A small helical protein poses an awkward problem for a binder when its surface mixes lysines, arginines and carboxylates with modest nonpolar patches and exposed loop backbone. Covering the nonpolar parts can strip water from the charges beside them, a cost that must be repaid with well-placed polar partners. The target here, a bacterial helix-turn-helix, presented such a surface to an antibody Fv. All structures and binding effects described are computational predictions, and none was measured in a laboratory.

Target sequence: MTISDEKFKIALARSGLTIGQAAERAGISRQRYAMILNQKNVTPQALGKIARSLGVDVTEIIDAKFIVTENNN

Starting Fv: VH: QVQLQQPGTDLVKPGASVKLSCKASGYTFDGRFMHWVKQRPGQGLEWIGNIYALDDYINQNEKFKNKATLTVDKSSSTAYMHLSSLTSEDSAVYYCAIIGYETSYWGQGTTLTVSS VL: DIVMTQSQKFMSTSVGDRVSVTCKASQNIGNALAWYQQKPGQSPKALIYSASNRYSGVPDRFTGSGSGTDFTLTISDVQSEDLTEYFCEQFNSTGLTFGGGTKLEIK

Predicted structure:
Amino acid sequence: MTISDEKFKIALARSGLTIGQAAERAGISRQRYAMILNQKNVTPQALGKIARSLGVDVTEIIDAKFIVTENNN
Amino acid sequence: QVQLQQPGTDLVKPGASVKLSCKASGYTFDGRFMHWVKQRPGQGLEWIGNIYALDDYINQNEKFKNKATLTVDKSSSTAYMHLSSLTSEDSAVYYCAIIGYETSYWGQGTTLTVSS
Amino acid sequence: DIVMTQSQKFMSTSVGDRVSVTCKASQNIGNALAWYQQKPGQSPKALIYSASNRYSGVPDRFTGSGSGTDFTLTISDVQSEDLTEYFCEQFNSTGLTFGGGTKLEIK
């Protein structure tokens, strides 16, 4: 799974956090946080940490081609 | 499924305070921001702010910083908005919502009437 | 703040028509725009996310288009239940902002 740069930037903007604050929330270093954002194959566990740090579901930050899109009913 | 339960109506006097509630179910409450939105009769929607239930982190519209106070009770999965010093301009429907890139869940809204 | 403008507050249409509701952002928001429908006495119902993607269960007659600053919701083959209010919402920033709404009325 790959993190979408566009979706991440939007989620980060909406959270009101800096990357440093988001990394602190995730319980990992800023350097590790940045490494996860650039990985071509992000583990589910790492993806979960990024999403939770931003207050969003994982589907809001992954590339659309790797998800089954579900609508809000 | 996500559900956000709000009381339907509340009637209060000018100058009083009120605490509006939003009980959440069907998702991890402390993993998402809860938004609050105001809609006056015949008017558009106005964002009040949000709160992240895990650590009580708040982003708030500056316009409402002296009007609205956002809190959560994680044990009951309930978000609260306290409105102070009520005037007729505070008469509105108030929604709680989970709003994201691909998600949009709204409570049914609480109609607040501020009347002498 | 990102201001969202819906220049038409009211639009007249007929069942079976094609109508387009517009929304303009005060700055480039990419595709971070949603469209909502709101019937009287009800909470907003999401129709479109990411400018052009329909939520599950939303009829094919609802189409979103545009990016950057200019966005359009098009309703083809208008049904009687579609004669209600529509508004846009940007989610490209910490604060959400909403268009003022467009009410569709029977011609």
């Amino acid at each position: 799974m790959t993190i979408s740069d566009e979706k991440f930037k939007i989620a980060l903007a909406r959270s009101g956090l800096t990357i440093g604050q988001a990394a602190e929330r995730a319980g990992i270093s800023r350097q590790r946080y940045a490494m996860i954002l650039n990985q071509k194959n992000v583990t589910p566990q790492a993806l979960g940490k990024i999403a939770r740090s931003l207050g969003v579901d994982v589907t809001e930050i992954i590339d659309a081609k790797f998800i089954v899109t579900e609508n809000n009913n | 499924q996500v559900q956000l339960q709000q009381p339907g109506t509340d009637l209060v006097k000018p100058g009083a305070s009120v605490k509006l509630s939003c009980k959440a179910s069907g998702y991890t409450f402390d993993g998402r921001f809860m938004h609050w939105v105001k809609q006056r009769p015949g008017q558009g929607l106005e964002w009040i702010g949000n709160i992240y239930a895990l650590d009580d982190y708040i982003n708030q519209n500056e316009k409402f910083k002296n009007k609205a106070t956002l809190t959560v009770d994680k044990s009951s999965s309930t978000a609260y908005m306290h409105l102070s010093s009520l005037t007729s301009e505070d008469s509105a429907v108030y929604y709680c919502a989970i709003i994201g890139y691909e998600t949009s869940y709204w409570g049914q809204g609480t109609t607040l009437t501020v009347s002498s | 703040d990102i201001v969202m403008t819906q220049s038409q507050k009211f639009m007249s249409t007929s069942v079976g028509d094609r109508v387009s509701v517009t929304c303009k952002a005060s700055q480039n928001i990419g595709n971070a725009l949603a469209w909502y429908q709101q019937k009287p006495g009800q909470s907003p119902k999401a129709l479109i996310y990411s400018a052009s993607n329909r939520y599950s269960g939303v009829p094919d007659r609802f189409t979103g288009s545009g990016s950057g600053t200019d966005f359009t919701l098009t309703i083809s083959d208008v049904q009687s239940e579609d004669l209600t209010e529509y508004f846009c919402e940007q989610f490209n920033s910490t604060g959400l902002t909403f268009g003022g709404g467009t009410k569709l009325e029977i011609k």

Binder residues are marked HC (heavy chain) or LC (light chain) and numbered sequentially along each chain; unmarked residues belong to the target. In the starting model, HC Arg32, HC Asp55 and HC Glu102 formed salt bridges with Glu60, Arg25 and Lys7, respectively, while LC Phe91 lay against Ile10 and Arg14. Each trial was built on, and compared with, the best design so far, the incumbent.

The first trial combined HC Tyr52→Asn with HC Ser104→Gly, and in the model it left the binder no better or worse at binding. In CDR-H2, HC Tyr52 had rested on Arg25 and Gly55 and hydrogen-bonded to the backbone of Arg52; HC Ser104, in CDR-H3, had no persistent partner. The variant could not be placed reliably, so its contacts were unknown, but the tie suggested that the tyrosine might be dispensable. The starting design remained the incumbent.

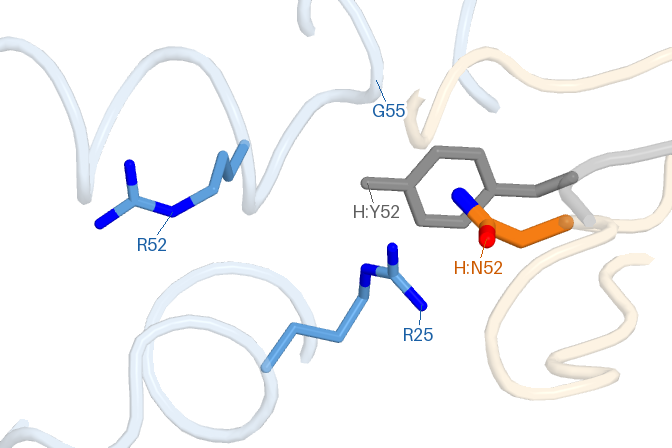
HC Tyr52→Asn near Arg25, Arg52 and Gly55, with the old side chain in gray, the new one in orange and target residues in blue. Dashes in these pictures mark polar contacts in a single prediction; a bond that most other predictions lack is treated as absent in the text.

With LC Ser93→Trp in place, the binder was predicted to underperform the incumbent. This CDR-L3 serine had only grazed Ala13 and Arg14. An indole may have been too large for the space beside that helix, although the variant's position was too uncertain to demonstrate a clash. The serine stayed.

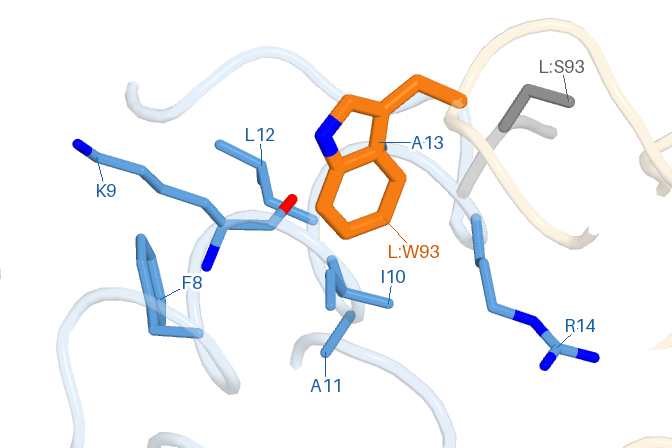
LC Ser93→Trp, overlaid on the incumbent's pose, with the target stretch from Phe8 to Arg14.

HC Gly31→Glu gave a binder expected to bind more weakly than the incumbent, and it was not kept. The glycine, in CDR-H1, had lain at the fringe of the loop residues Gly55 and Val56. Glutamate adds bulk and charge and restricts the backbone; without a dependable model of the complex, these possible costs could not be separated.

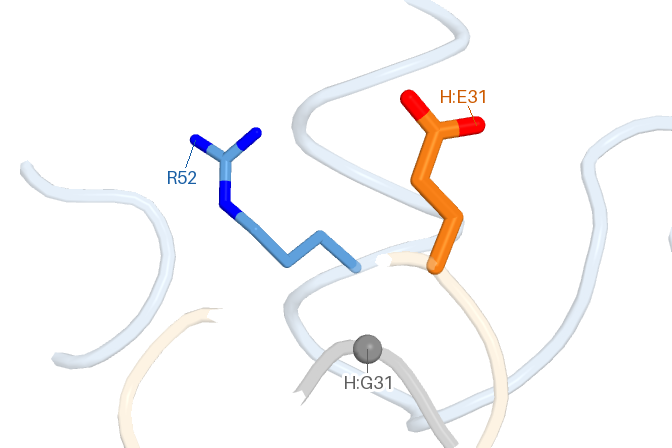
HC Gly31→Glu, shown with Arg52 of the target.

HC Asp55→Ser and HC Asn59→Gln, assessed together, fell short of the incumbent in the prediction and were discarded. Both altered polar contacts of CDR-H2: the aspartate had paired with Arg25, and the asparagine had hydrogen-bonded to the backbone of Ser15. Serine cannot supply the charge, and glutamine holds its amide one carbon farther out. Either might have mattered, but no trustworthy pose emerged to distinguish them.

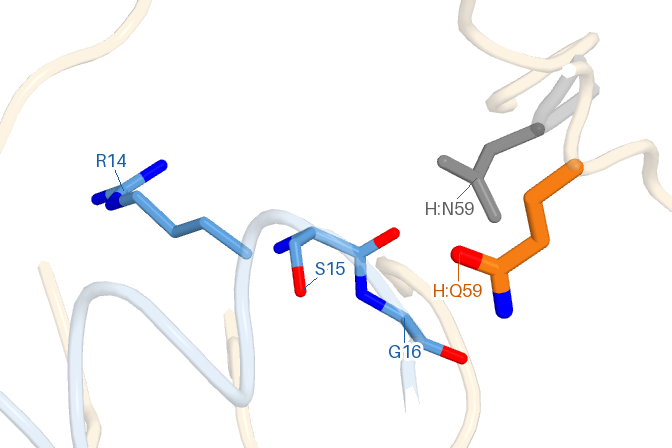
HC Asn59→Gln beside Arg14, Ser15 and Gly16.

In the model, HC Thr28→Arg with LC Tyr55→Arg left the binder worse at binding. Neither original residue, in CDR-H1 and CDR-L2 respectively, had made lasting contact, and the variant's placement was unresolved, so contacts offered no explanation. Added positive charge may have been unwelcome near a site rich in basic residues. Both mutations were dropped.

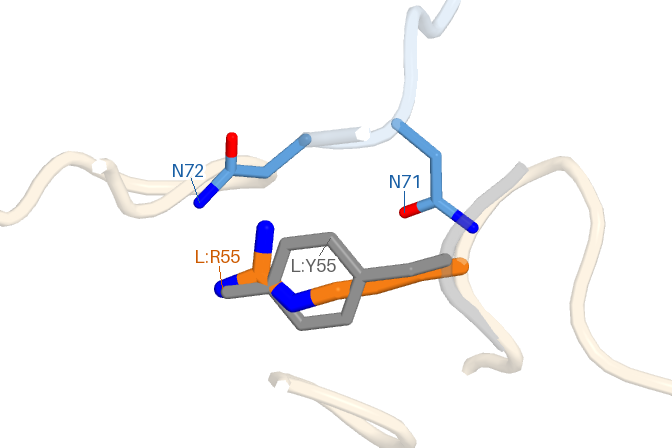
LC Tyr55→Arg, overlaid on the incumbent's pose, with Asn71 and Asn72 of the target.

Carrying HC Tyr52→Phe and LC Ser93→Ile, the binder again trailed the incumbent in predicted binding. Phenylalanine lacks the hydroxyl available for bonding to the Arg52 backbone, while isoleucine brought a branched group close to Ala13 and Arg14. No reliable pose was found. The result fitted a preference for a small residue at LC 93, though the paired mutation prevented a firm assignment, and the incumbent stood.

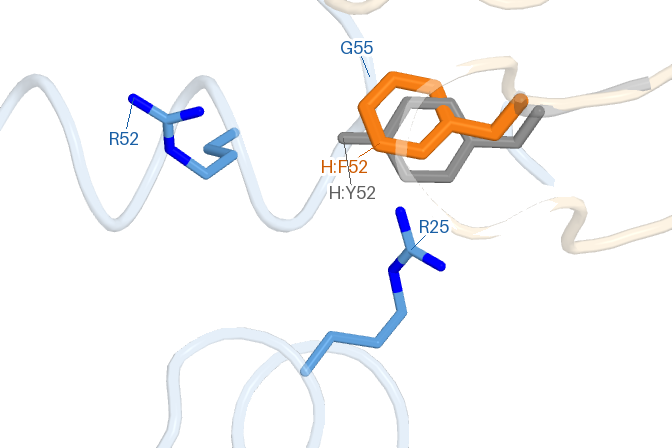
HC Tyr52→Phe with Arg25, Arg52 and Gly55.

The combination of HC Tyr101→Val, LC Asn92→Asp and LC Leu96→Phe was predicted to bind far more strongly than the incumbent. In CDR-H3, the valine preserved the tyrosine's packing against Lys7, Ile10 and Glu60 and its backbone hydrogen bond to Glu60, and also reached Ala11. In CDR-L3, the phenylalanine settled against Ala13 and Arg14, where leucine had merely brushed the arginine; the aspartate lost the asparagine's faint contact with Ala13. Elsewhere, HC Phe33 gained Leu17, and the HC Glu102 backbone bonded to Glu60.

A compact side chain against the helix and a flat ring beside the arginine plausibly improved the fit, but no mutation could be credited alone. All three entered the new incumbent.

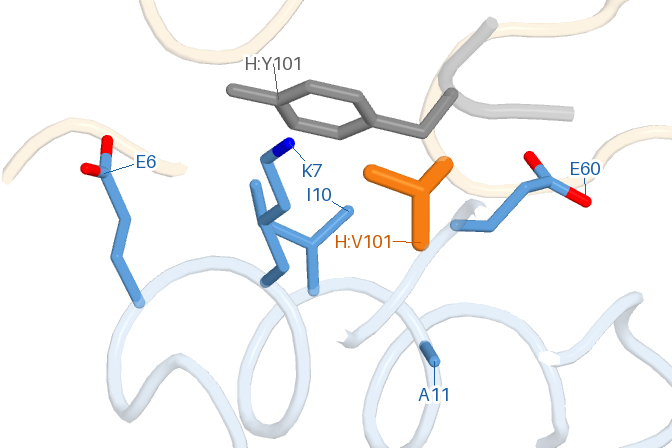
HC Tyr101→Val among Glu6, Lys7, Ile10, Ala11 and Glu60.

HC Ile99→Tyr outperformed the incumbent in the calculation and was carried forward. Both side chains, in CDR-H3, lay against Arg14, but an aromatic face can offer a guanidinium group cation–π attraction, which may explain the gain. The surroundings shifted too: HC Arg32 exchanged its contact with Val56 for a salt bridge to Asp57, LC Phe91 reached Ala13, and HC Glu102 and HC Thr103 lost their hydrogen bonds to Glu60.

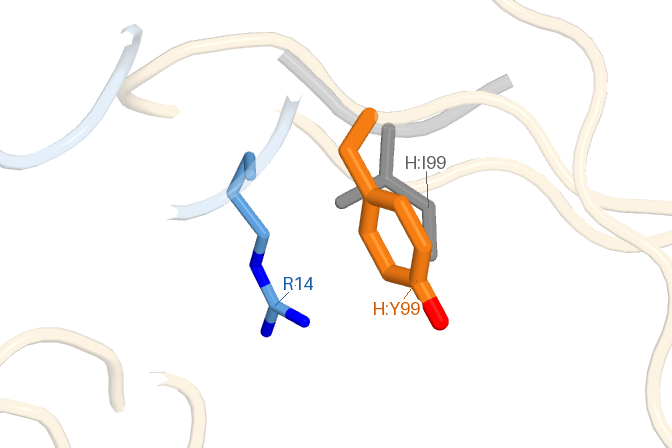
HC Ile99→Tyr beside Arg14.

LC Thr94→Gly left modelled binding essentially unchanged. In the incumbent this CDR-L3 threonine only skimmed Gly16, and the glycine found no regular partner. The side chain apparently contributed little, and the threonine was retained.

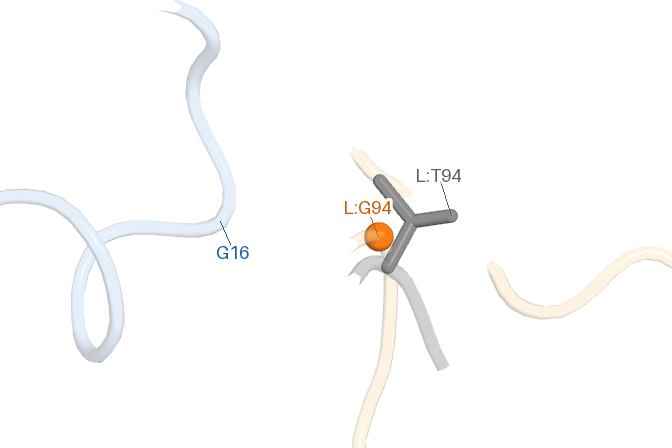
LC Thr94→Gly near Gly16.

With LC Glu89→Val in place, the binder was predicted to fall far below the incumbent. This glutamate, at the base of CDR-L3, had formed a salt bridge with Arg14, and the valine variant could not be positioned with confidence. An arginine enclosed by rings gives up much of its hydration, so removing its countercharge was probably costly. The glutamate stayed.

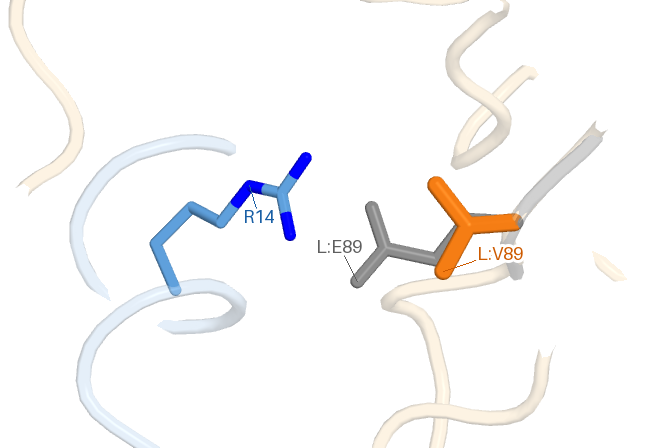
LC Glu89→Val, overlaid on the incumbent's pose, with Arg14.

HC Arg32→Leu together with HC Tyr52→Phe was expected to bind much more weakly and was rejected. The CDR-H1 arginine had bridged to Asp57 and Glu60, whereas leucine made only glancing contact with Gly55 and Val56. The phenylalanine still covered Arg25 and Gly55 but lost the bond to the Arg52 backbone. HC Phe33 also parted from Leu54 and Gly55, and HC Tyr57 from Arg25. Given the earlier tie without HC Tyr52, the lost salt bridges seemed the likelier cause, though this was not isolated.

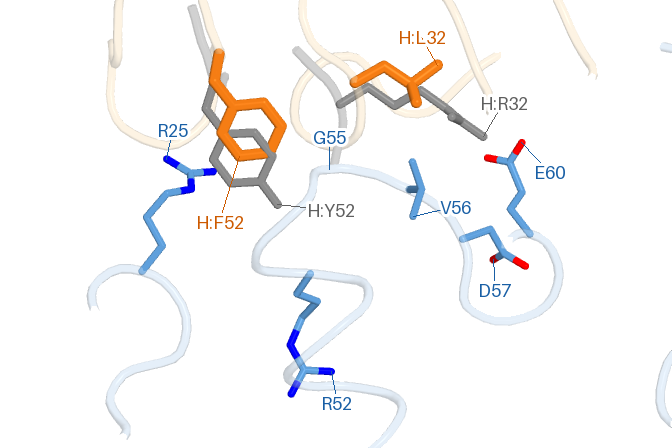
HC Arg32→Leu and HC Tyr52→Phe with Arg25, Arg52, Gly55, Val56, Asp57 and Glu60.

LC Ala32→Leu surpassed the incumbent in predicted binding and replaced it. The CDR-L1 alanine had made no sustained contact, while the longer leucine reached Lys9. Lysine carries a hydrocarbon stem beneath its charge, and the leucine probably profited from covering it while leaving the amino group in water.

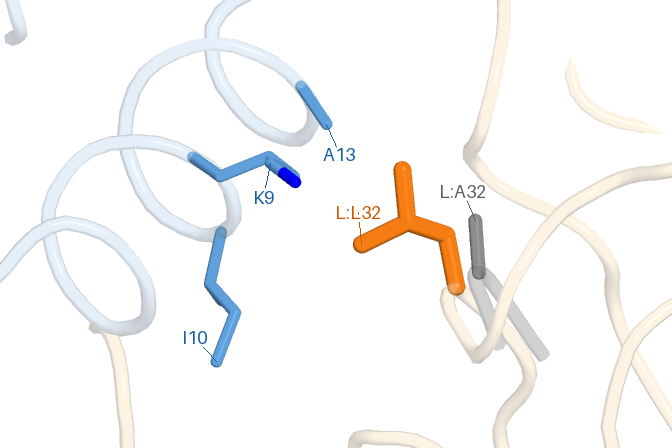
LC Ala32→Leu near Lys9, Ile10 and Ala13.

In the model, HC Asn50→Asp with HC Asp55→Glu left the binder far worse at binding, and neither was adopted. The glutamate maintained the salt bridge to Arg25. At HC 50, also in CDR-H2, the hydrogen bond to the Ser15 backbone vanished, leaving aspartate loosely adjacent to Arg14 and Ser15. Unlike an amide, a carboxylate cannot donate to a backbone carbonyl, which made this the more suspect mutation, although the longer glutamate may have contributed.

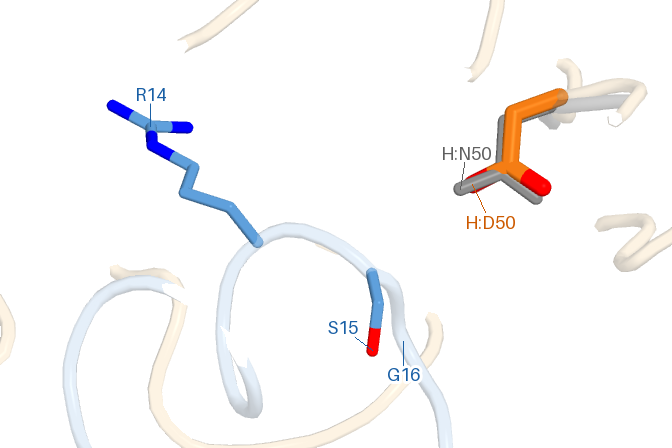
HC Asn50→Asp beside Arg14, Ser15 and Gly16.

With HC Glu102→Ile, HC Thr103→Ser and LC Phe96→Tyr, the binder was computed to lag far behind the incumbent. The isoleucine gave up the salt bridge to Lys7 for a marginal contact with Glu60, and the serine, like the threonine, scarcely met Glu60. The tyrosine stayed against Arg14 and hydrogen-bonded to the backbone of Ala13 and Arg14, but no longer packed against Ala13; LC Leu32 also lost Lys9. The new hydrogen bonds evidently did not offset the combined costs, and the set was discarded.

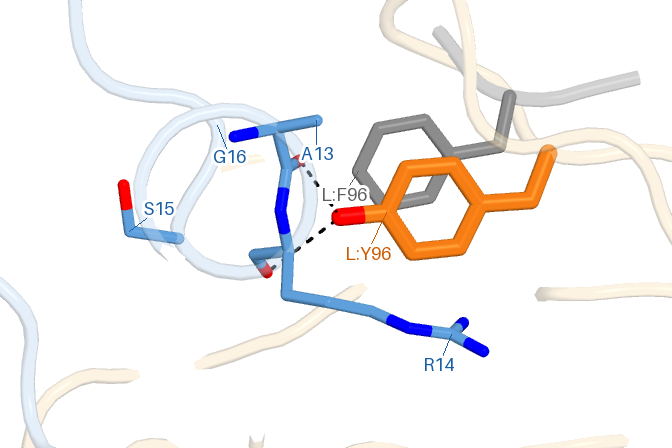
LC Phe96→Tyr with Ala13, Arg14, Ser15 and Gly16.

LC Leu32→Phe was predicted to bind about as strongly as the incumbent. The ring touched Ala13 as well as Lys9, and LC Thr94 closed on Gly16, but LC Phe96 lost Ala13. Packing seemed to have been redistributed without net benefit, so leucine remained.

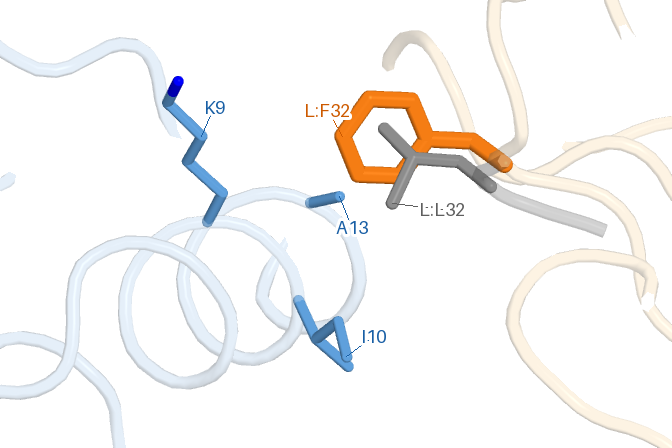
LC Leu32→Phe near Lys9, Ile10 and Ala13.

HC Tyr52→Ala and HC Leu54→Glu together outperformed the incumbent in the prediction, and both were kept. Alanine surrendered the tyrosine's packing and hydrogen bond, retaining only a slight contact with Arg25, against which HC Phe33 now lay. The glutamate turned leucine's passing contact with Arg52 into a salt bridge. HC Arg32 lost Asp57, and LC Phe96 lost Ala13. The new ion pair, with HC Phe33 partly replacing the tyrosine, offered a plausible explanation, though neither mutation was tested alone.

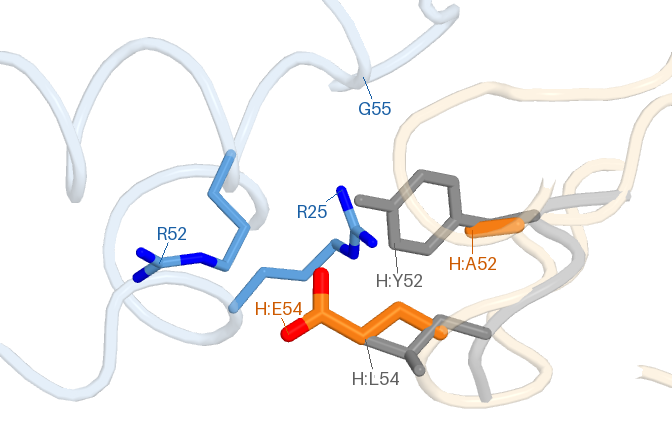
HC Tyr52→Ala and HC Leu54→Glu with Arg25, Arg52 and Gly55.

This design was the best overall, with a confidently modelled interface and far stronger predicted binding than the start. It carried HC Tyr52→Ala, HC Leu54→Glu, HC Ile99→Tyr, HC Tyr101→Val, LC Ala32→Leu, LC Asn92→Asp and LC Leu96→Phe.

Final Fv: VH: QVQLQQPGTDLVKPGASVKLSCKASGYTFDGRFMHWVKQRPGQGLEWIGNIAAEDDYINQNEKFKNKATLTVDKSSSTAYMHLSSLTSEDSAVYYCAIYGVETSYWGQGTTLTVSS VL: DIVMTQSQKFMSTSVGDRVSVTCKASQNIGNLLAWYQQKPGQSPKALIYSASNRYSGVPDRFTGSGSGTDFTLTISDVQSEDLTEYFCEQFDSTGFTFGGGTKLEIK

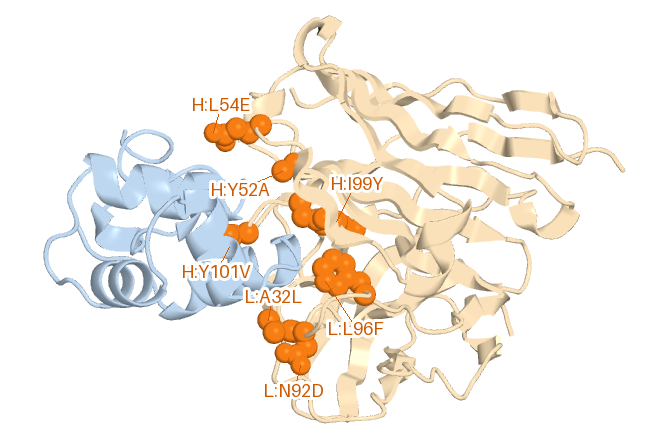
The whole final complex, with the target in pale blue, the binder in pale orange and side chains that differ from the start as orange spheres.

The predictions favored a binder that enclosed Arg14 with aromatic rings, at HC 99, LC 91 and LC 96, while supplying a carboxylate at LC 89; the framework residue LC Tyr36 added a hydrogen bond. Around this center they favored complementary charges: acids at HC 54, HC 55 and HC 102 for Arg52, Arg25 and Lys7, and arginine at HC 32 for Glu60. Neutral amides at HC 50 and HC 59 suited the Ser15 backbone. Valine at HC 101 and leucine at LC 32 fitted the helix bearing Lys7 to Ala13, while HC Phe33 and HC Tyr57 covered Leu17 and Arg25, with no ring required at HC 52.

The predictions weighed most heavily against replacing a salt-bridging residue with a hydrocarbon side chain, a lesson isolated only at LC 89. They also disfavored glutamate at HC 31, bulk at LC 93 and, less certainly, an acid at HC 50 or added arginines at the periphery.